# Mutating a nanobody against a mycobacterial DUF1330 protein

The surface this nanobody covered was one face of a helix and the strands beside it, on a DUF1330 domain-containing protein from Mycobacteriaceae. The patch was mostly leucine, valine, alanine and glycine, with an aspartate near one end of the helix.

Target: MTELPDISGALNDFPADAPVQMVNLLKFKEPDGLDSYLQYGAGVAPLLERAGAKVRYGGSMPAVLLGEEAKPWWDVILIVEYPTPAAFLEMVTSEEYAAVHVHRAAALERGELIATSNWPLTA

Starting nanobody: QVQLQESGGGLVQPGGSLRLSCAASGTIDDSNTLGWYRQAPGKERELVASIMFGWLKFYAESVEGRFTISRDNVKNTLYLQMNSLKPEDTAMYYCRDHRSNSWGQGTQVTVSS

Predicted complex (target, then binder):
Amino acid sequence: MTELPDISGALNDFPADAPVQMVNLLKFKEPDGLDSYLQYGAGVAPLLERAGAKVRYGGSMPAVLLGEEAKPWWDVILIVEYPTPAAFLEMVTSEEYAAVHVHRAAALERGELIATSNWPLTA
Amino acid sequence: QVQLQESGGGLVQPGGSLRLSCAASGTIDDSNTLGWYRQAPGKERELVASIMFGWLKFYAESVEGRFTISRDNVKNTLYLQMNSLKPEDTAMYYCRDHRSNSWGQGTQVTVSS
């Protein structure tokens, strides 16, 4: 988790009764960052299940086909859906999560966690 | 405590295929993060492939497109299908359960003409 801004405050404008999709953009430390992230994954999996979260997508080896950068700064994208912003907040503020988060912190050279909501299409 | 036992290694020619198995003594499920590692003589152990959340797979760049990790929940078994083998794939191969931090004893894969 980043140290700023307050995660709770950032989610105040999201619909309280609707799913939130958390976009993780991850760059792993060399040489062992991915191994630390796998340990985080093992530790967080039961917490995700308890929160009702679903891992919706995981991707690696990104390539820029259109854009100004030669390549993305990140190695992996993960999209995790939580049933509500409150479910996410309860999980990430728990003591159990804090115990496994150390492995996520140890894994990453750089990470961004970006909350999104469903993009409604025309009826 | 999960105990792991690898099998399926052997001697194979370049371009050949092998399928490694890793039998687990305890129950494994989608919350386990499982992986295959390898260690060549004089080198550090390196990650080859892993599976997280029961479906999310990672592969080392050197094996991408040639190796496939999979699991069979009924048999409590993790697999590594290795195709288009190269001499550089020669190593002792280990399976690991990240949840219990358990390792198997390894199975040797040797790729030579």

Nothing here was measured: the structures were predicted, and each effect on binding was judged from how a computer model rated the interface. Numbering runs sequentially along each chain, without an antibody scheme. Every mutation was in the nanobody, and each mutant was built from, and compared with, the best design so far.

## Trp55 to Asn and Phe58 to Glu

Predicted affinity was about the same, so the starting design stayed. In CDR2, Trp55 had lain against target Val55 and Tyr57, whereas Asn found no steady partner. Phe58 had packed on target Leu38 and Val76, while Glu touched Leu34 and hydrogen bonded to Ser60. The binder's Met52 and Phe53 also lost target Gly41 and Ala45, respectively. The new hydrogen bond may have offset some lost packing, but the contacts did not fully explain why both aromatics could go.

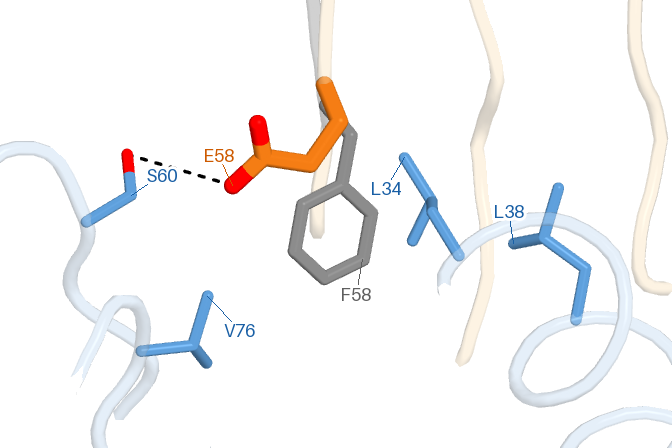
Phe58 to Glu near target Leu34, Leu38, Ser60 and Val76, with the old side chain gray, the new one orange and target residues blue. These views use one predicted model apiece and draw its polar contacts as dashes; the discussion ignores those that don't recur across predictions.

## Phe53 to Lys and Leu56 to Glu

Predicted affinity fell sharply, and the mutant was dropped. Phe53 had rested among target Val44, Ala45, Leu48 and Val55, and Leu56 on target Gly58 and Leu78. The mutant could not be placed reliably, so its contacts were unknown. Burying charges against nonpolar surface costs them their water, which was a plausible cause, though either mutation could have dominated.

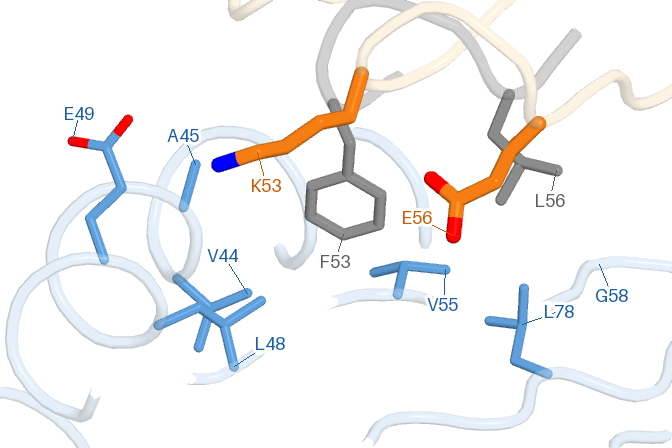
Phe53 to Lys and Leu56 to Glu, with target Val44, Ala45, Leu48, Val55, Gly58 and Leu78.

## His98 to Phe

Predicted affinity increased, making this the best design so far. His98 in CDR3 had packed on target Leu38. Phe kept that contact and also reached target Gln39. A slightly larger, wholly nonpolar ring probably covered the leucine better, with no ring nitrogens needing hydrogen bond partners.

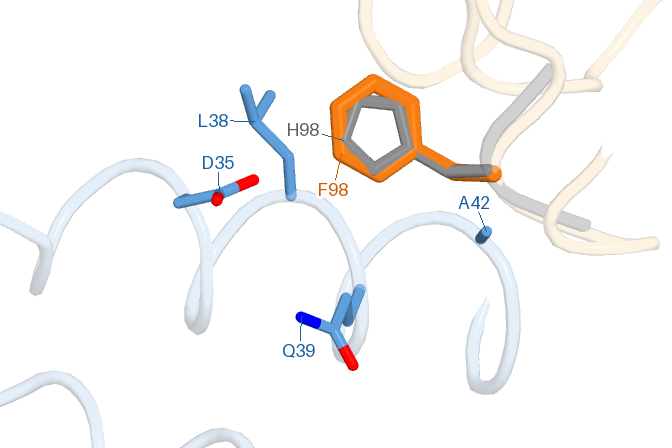
His98 to Phe beside target Asp35, Leu38, Gln39 and Ala42.

## Ser50 to Gly and Leu56 to His

This pair gave a large predicted loss and was discarded. Ser50 had sat against target Leu38, which Gly only grazed. His56 met the same target residues as Leu had, Gly58 and Leu78, and the binder's Phe58 picked up target Leu34. Glycine may have left a gap or loosened the strand leading into CDR2, and histidine may have been too polar for its surroundings.

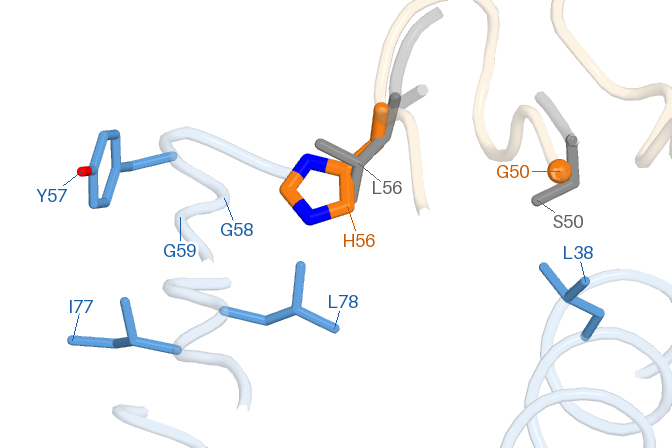
Ser50 to Gly and Leu56 to His, with target Leu38, Gly58 and Leu78.

## Met52 to Tyr and Leu56 to Tyr

The predicted effect was strongly negative, and neither tyrosine was kept. Met52 had fitted against target Tyr37, Leu38 and Gly41, with Leu56 nearby on the strands. No trustworthy binding arrangement emerged for the mutant. Two stiff, bulky rings may have been too much for space that aliphatic chains had filled.

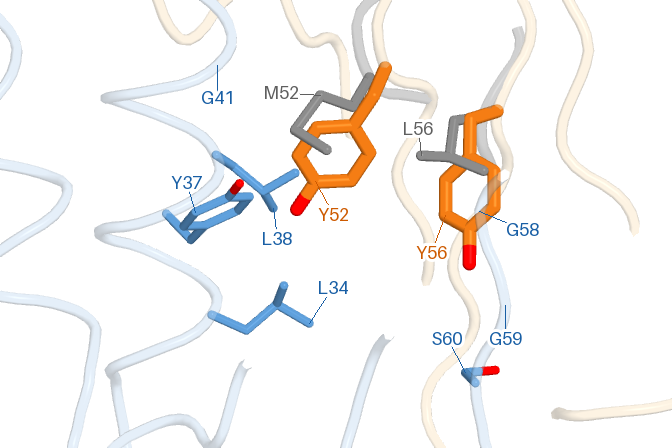
Met52 to Tyr and Leu56 to Tyr, overlaid on the earlier design's pose near target Tyr37, Leu38, Gly41 and Gly58.

## Thr33 to Val and Phe58 to Val

Predicted affinity decreased, so both were left behind. Thr33 in CDR1 had packed on target Leu38 and Ala42. Val kept these and added Gly41, though it had no hydroxyl for hydrogen bonding. Val58 touched target Leu34 instead of Leu38 and Val76. The binder's Met52 and Phe53 both came off target Gly41, and Phe53 also left Val44, suggesting that CDR2 sat less snugly.

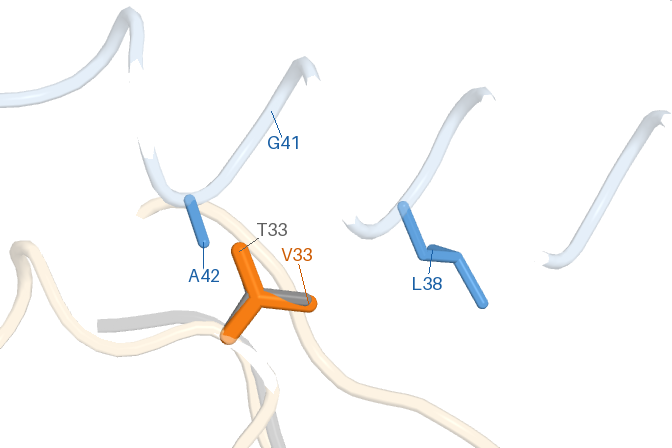
Thr33 to Val against target Leu38, Gly41 and Ala42.

## Arg99 to Asn

There was no clear change in predicted affinity, and Arg stayed. It had only brushed target Ala42, Ala45 and Pro46 from CDR3. The shorter Asn packed on Ala42 and hydrogen bonded to its backbone, while the binder's Glu64 lost target Met61. A hydrogen bond that merely replaces one to water often adds little, which may have applied here.

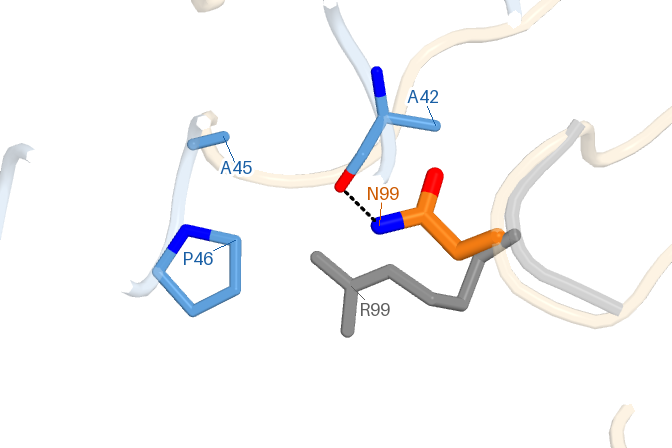
Arg99 to Asn near target Ala42, Ala45 and Pro46.

## Arg96 to Asn

The result was a predicted loss, and Arg96 was retained. This CDR3 arginine had formed a salt bridge with target Asp35, but the short, neutral Asn made no lasting contact. The binder's Phe58 also lost target Val76, and Glu64 lost Met61. Since this was a single mutation, it suggested that the charge pair helped hold the nanobody in position.

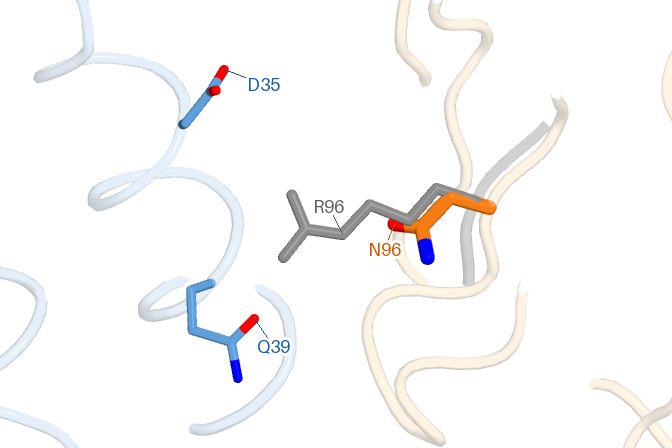
Arg96 to Asn opposite target Asp35 and Gln39.

## Phe53 to Val and Trp55 to Arg

Predicted affinity fell, leaving the best design so far unchanged. Phe53 had spanned helix and strand, touching target Gly41, Val44, Ala45, Leu48 and Val55. Valine in its place reached only Gly41 and Ala45. Arg55 hardly met target Val55 and lost Tyr57, while the binder's Leu56 shifted from target Gly58 to Val55. Trp55 had already been replaced without clear cost in another pair, so the smaller residue at 53 was the likelier cause.

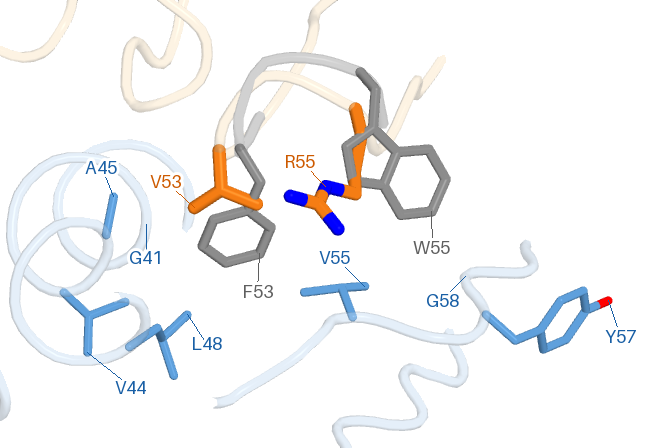
Phe53 to Val and Trp55 to Arg, with target Gly41, Val44, Ala45, Leu48, Val55 and Tyr57.

## Leu56 to Ile and Arg99 to Asn

Together these gave a predicted gain, and both joined Phe98 in the best design so far. Ile56 kept target Leu78 and traded Gly58 for Val55. Asn99 again packed on target Ala42 and bonded to its backbone. The binder's Trp55 added target Arg56, and Phe58 added Leu34.

Because Asn99 alone had made little difference, the gain probably came from Ile56 or from the combination. Isoleucine is as nonpolar as leucine but branches nearer the backbone, which may have seated CDR2 better.

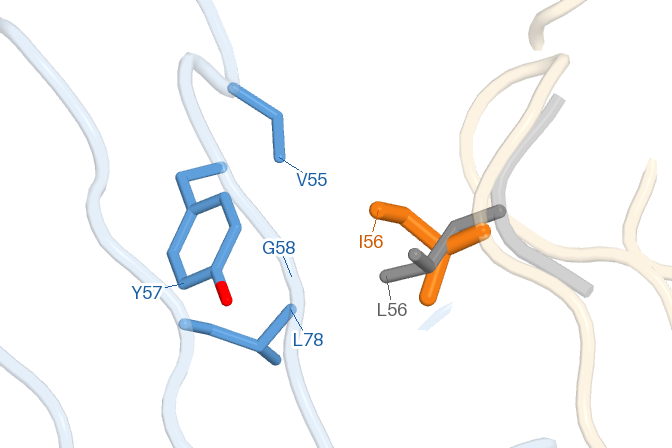
Leu56 to Ile beside target Val55, Tyr57, Gly58 and Leu78.

## Thr33 to Gly

Predicted affinity dropped steeply, so Thr stayed. In the best design so far, it had packed on target Leu38 and Ala42 and hydrogen bonded to the Ala42 backbone. Gly kept only a faint touch on Ala42, and a new contact between the binder's Met52 and target Leu78 did not compensate. Removing the side chain probably left a hollow against the helix and may have made CDR1 floppier.

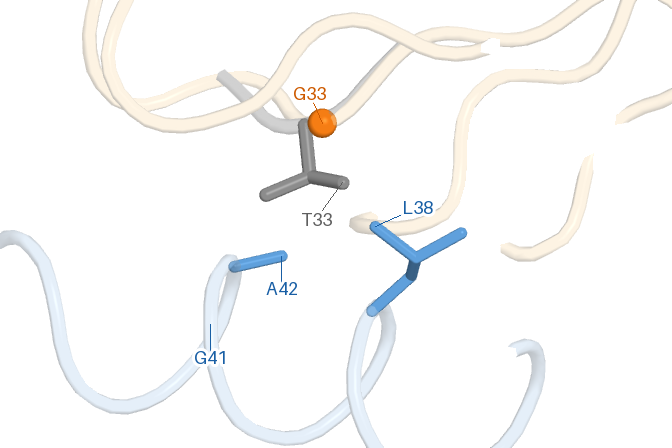
Thr33 to Gly facing target Leu38, Gly41 and Ala42.

## Phe53 to Ser and Phe58 to Tyr

A large predicted loss ruled this mutant out. Ser53 gave up the phenylalanine's whole patch except for a marginal contact with target Val55. Tyr58 kept target Leu34 but lost Leu38 and Val76, and the binder's Met52 left target Gly41. As with Lys and Val, position 53 no longer offered a large nonpolar face, a likely reason for the loss, although Tyr58 could have contributed.

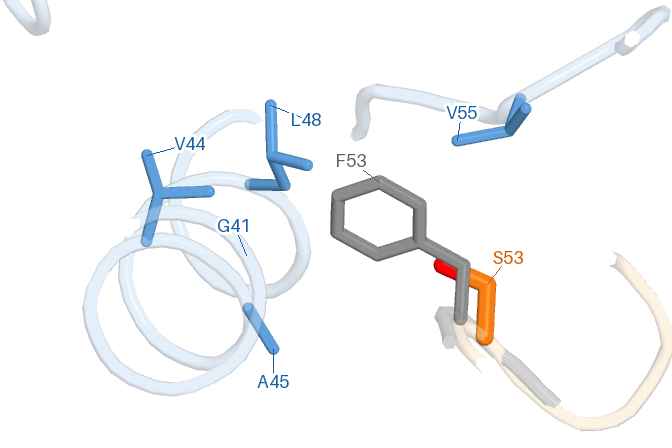
Phe53 to Ser among target Gly41, Val44, Ala45, Leu48 and Val55.

## Ser50 to Val and Asn99 to Tyr

Here the predicted effect was heavily negative, and neither mutation was carried forward. Val50 still met target Leu38, and Tyr99 still met Ala42, but without the backbone hydrogen bond. The binder's Thr33 lost its own bond to Ala42, Met52 left target Gly41, Ile56 moved from target Leu78 to Gly58, and Phe58 gained target Ser60. These scattered shifts suggested that added bulk at one or both positions had nudged the nanobody out of place.

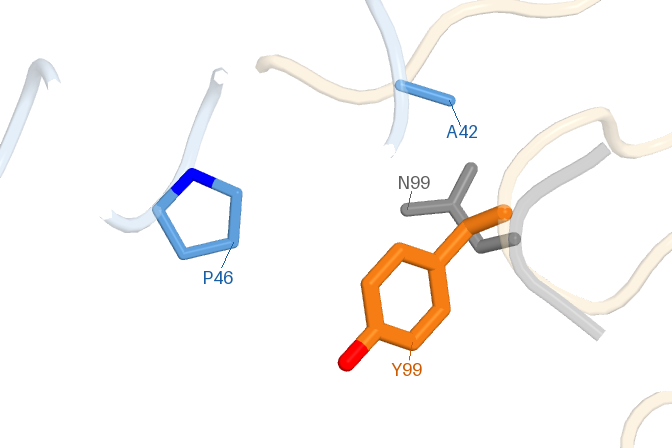
Asn99 to Tyr next to target Ala42 and Pro46.

## Asp29 to Gly and Met52 to Leu

Predicted affinity rose, and this became the best design so far. Position 29 in CDR1 had no steady target contact as either Asp or Gly. Leu52 kept target Tyr37 and Leu38 and exchanged Gly41 for Leu78, linking helix and strand. The binder's Ile56 moved from target Val55 and Leu78 to Gly58, and Thr33 lost its hydrogen bond.

Leucine, being less flexible than methionine, may have filled this space at lower cost. An indirect effect of Gly29 on loop shape or charge was also possible.

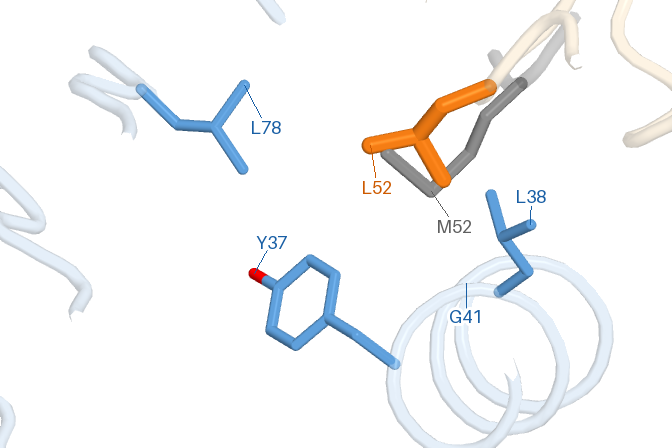
Met52 to Leu with target Tyr37, Leu38, Gly41 and Leu78.

## Leu52 to Met and Trp55 to Tyr

Predicted affinity went down, so Leu52 and Trp55 remained. Met52 touched the same target residues as Leu had: Tyr37, Leu38 and Leu78. Tyr55 packed on target Val55 and hydrogen bonded to its backbone, but lost Arg56 and Tyr57. The binder's Phe58 regained target Leu38. The loss could have reflected a preference for Leu52, reduced strand coverage at 55, or both.

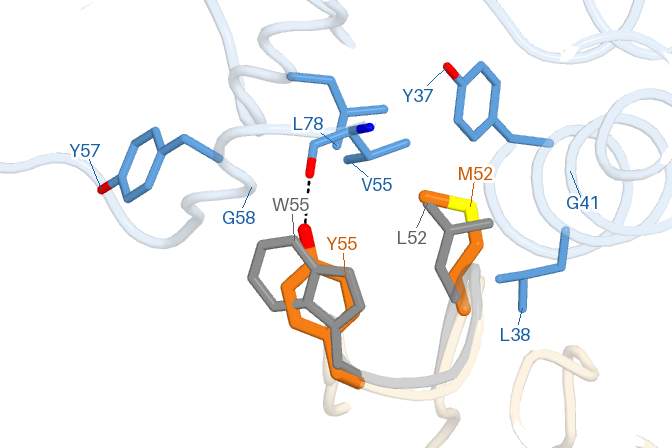
Leu52 to Met and Trp55 to Tyr, with target Tyr37, Leu38, Val55, Tyr57 and Leu78.

## Asn101 to Asp

Predicted affinity held roughly level, and the mutation was not adopted. Neither residue made a steady target contact from this end of CDR3, so the added charge probably just faced solvent.

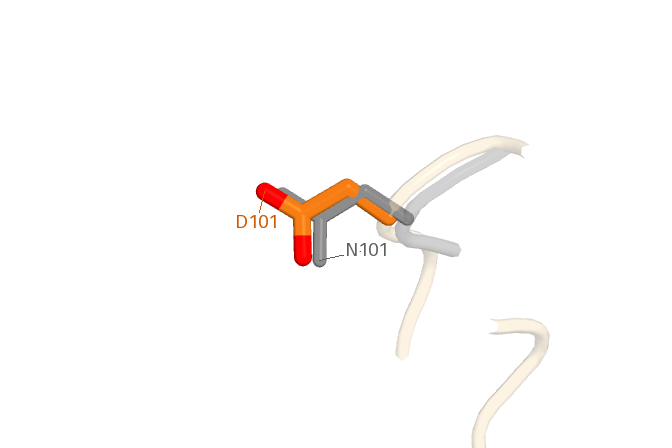
Asn101 to Asp, with no target residue close enough to show.

## The final design and what this target wants

The best design overall carried Asp29 to Gly, Met52 to Leu, Leu56 to Ile, His98 to Phe and Arg99 to Asn. Its predicted affinity was far higher than the starting design's, and its interface was modelled with confidence.

Final nanobody: QVQLQESGGGLVQPGGSLRLSCAASGTIGDSNTLGWYRQAPGKERELVASILFGWIKFYAESVEGRFTISRDNVKNTLYLQMNSLKPEDTAMYYCRDFNSNSWGQGTQVTVSS

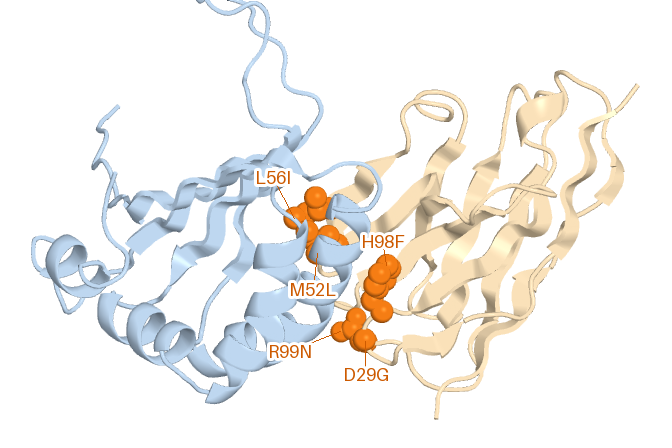
The whole final complex, with the target pale blue, the nanobody pale orange and side chains that differ from the start as orange spheres.

The predictions favored close, mostly nonpolar packing around target Leu38, supplied by the binder's Thr33, Leu47, Ser50, Leu52 and Phe98. Position 98 preferred Phe to His. Position 33 needed a side chain, probably more for packing than for its hydrogen bond, which the final design lacked. At target Asp35, the predictions favored a salt bridge from binder Arg96, with the framework's Tyr37 hydrogen bonding alongside.

In CDR2, they favored a large aromatic at 53, bridging target Val44, Leu48 and Val55, along with branched aliphatics at 52 and 56 and a small Ser at 50. That evidence was less direct because it came from paired mutations. Trp55 and Phe58 extended the coverage but were replaceable in one combination, and the swaps to Asn99 and Asp101 mattered little on their own.

The changes to avoid, by these predictions, were glycine at 33 and loss of Arg96. Less certainly, so were small or charged residues at 53, polar or aromatic ones at 56, Tyr at 52, and Gly or Val at 50.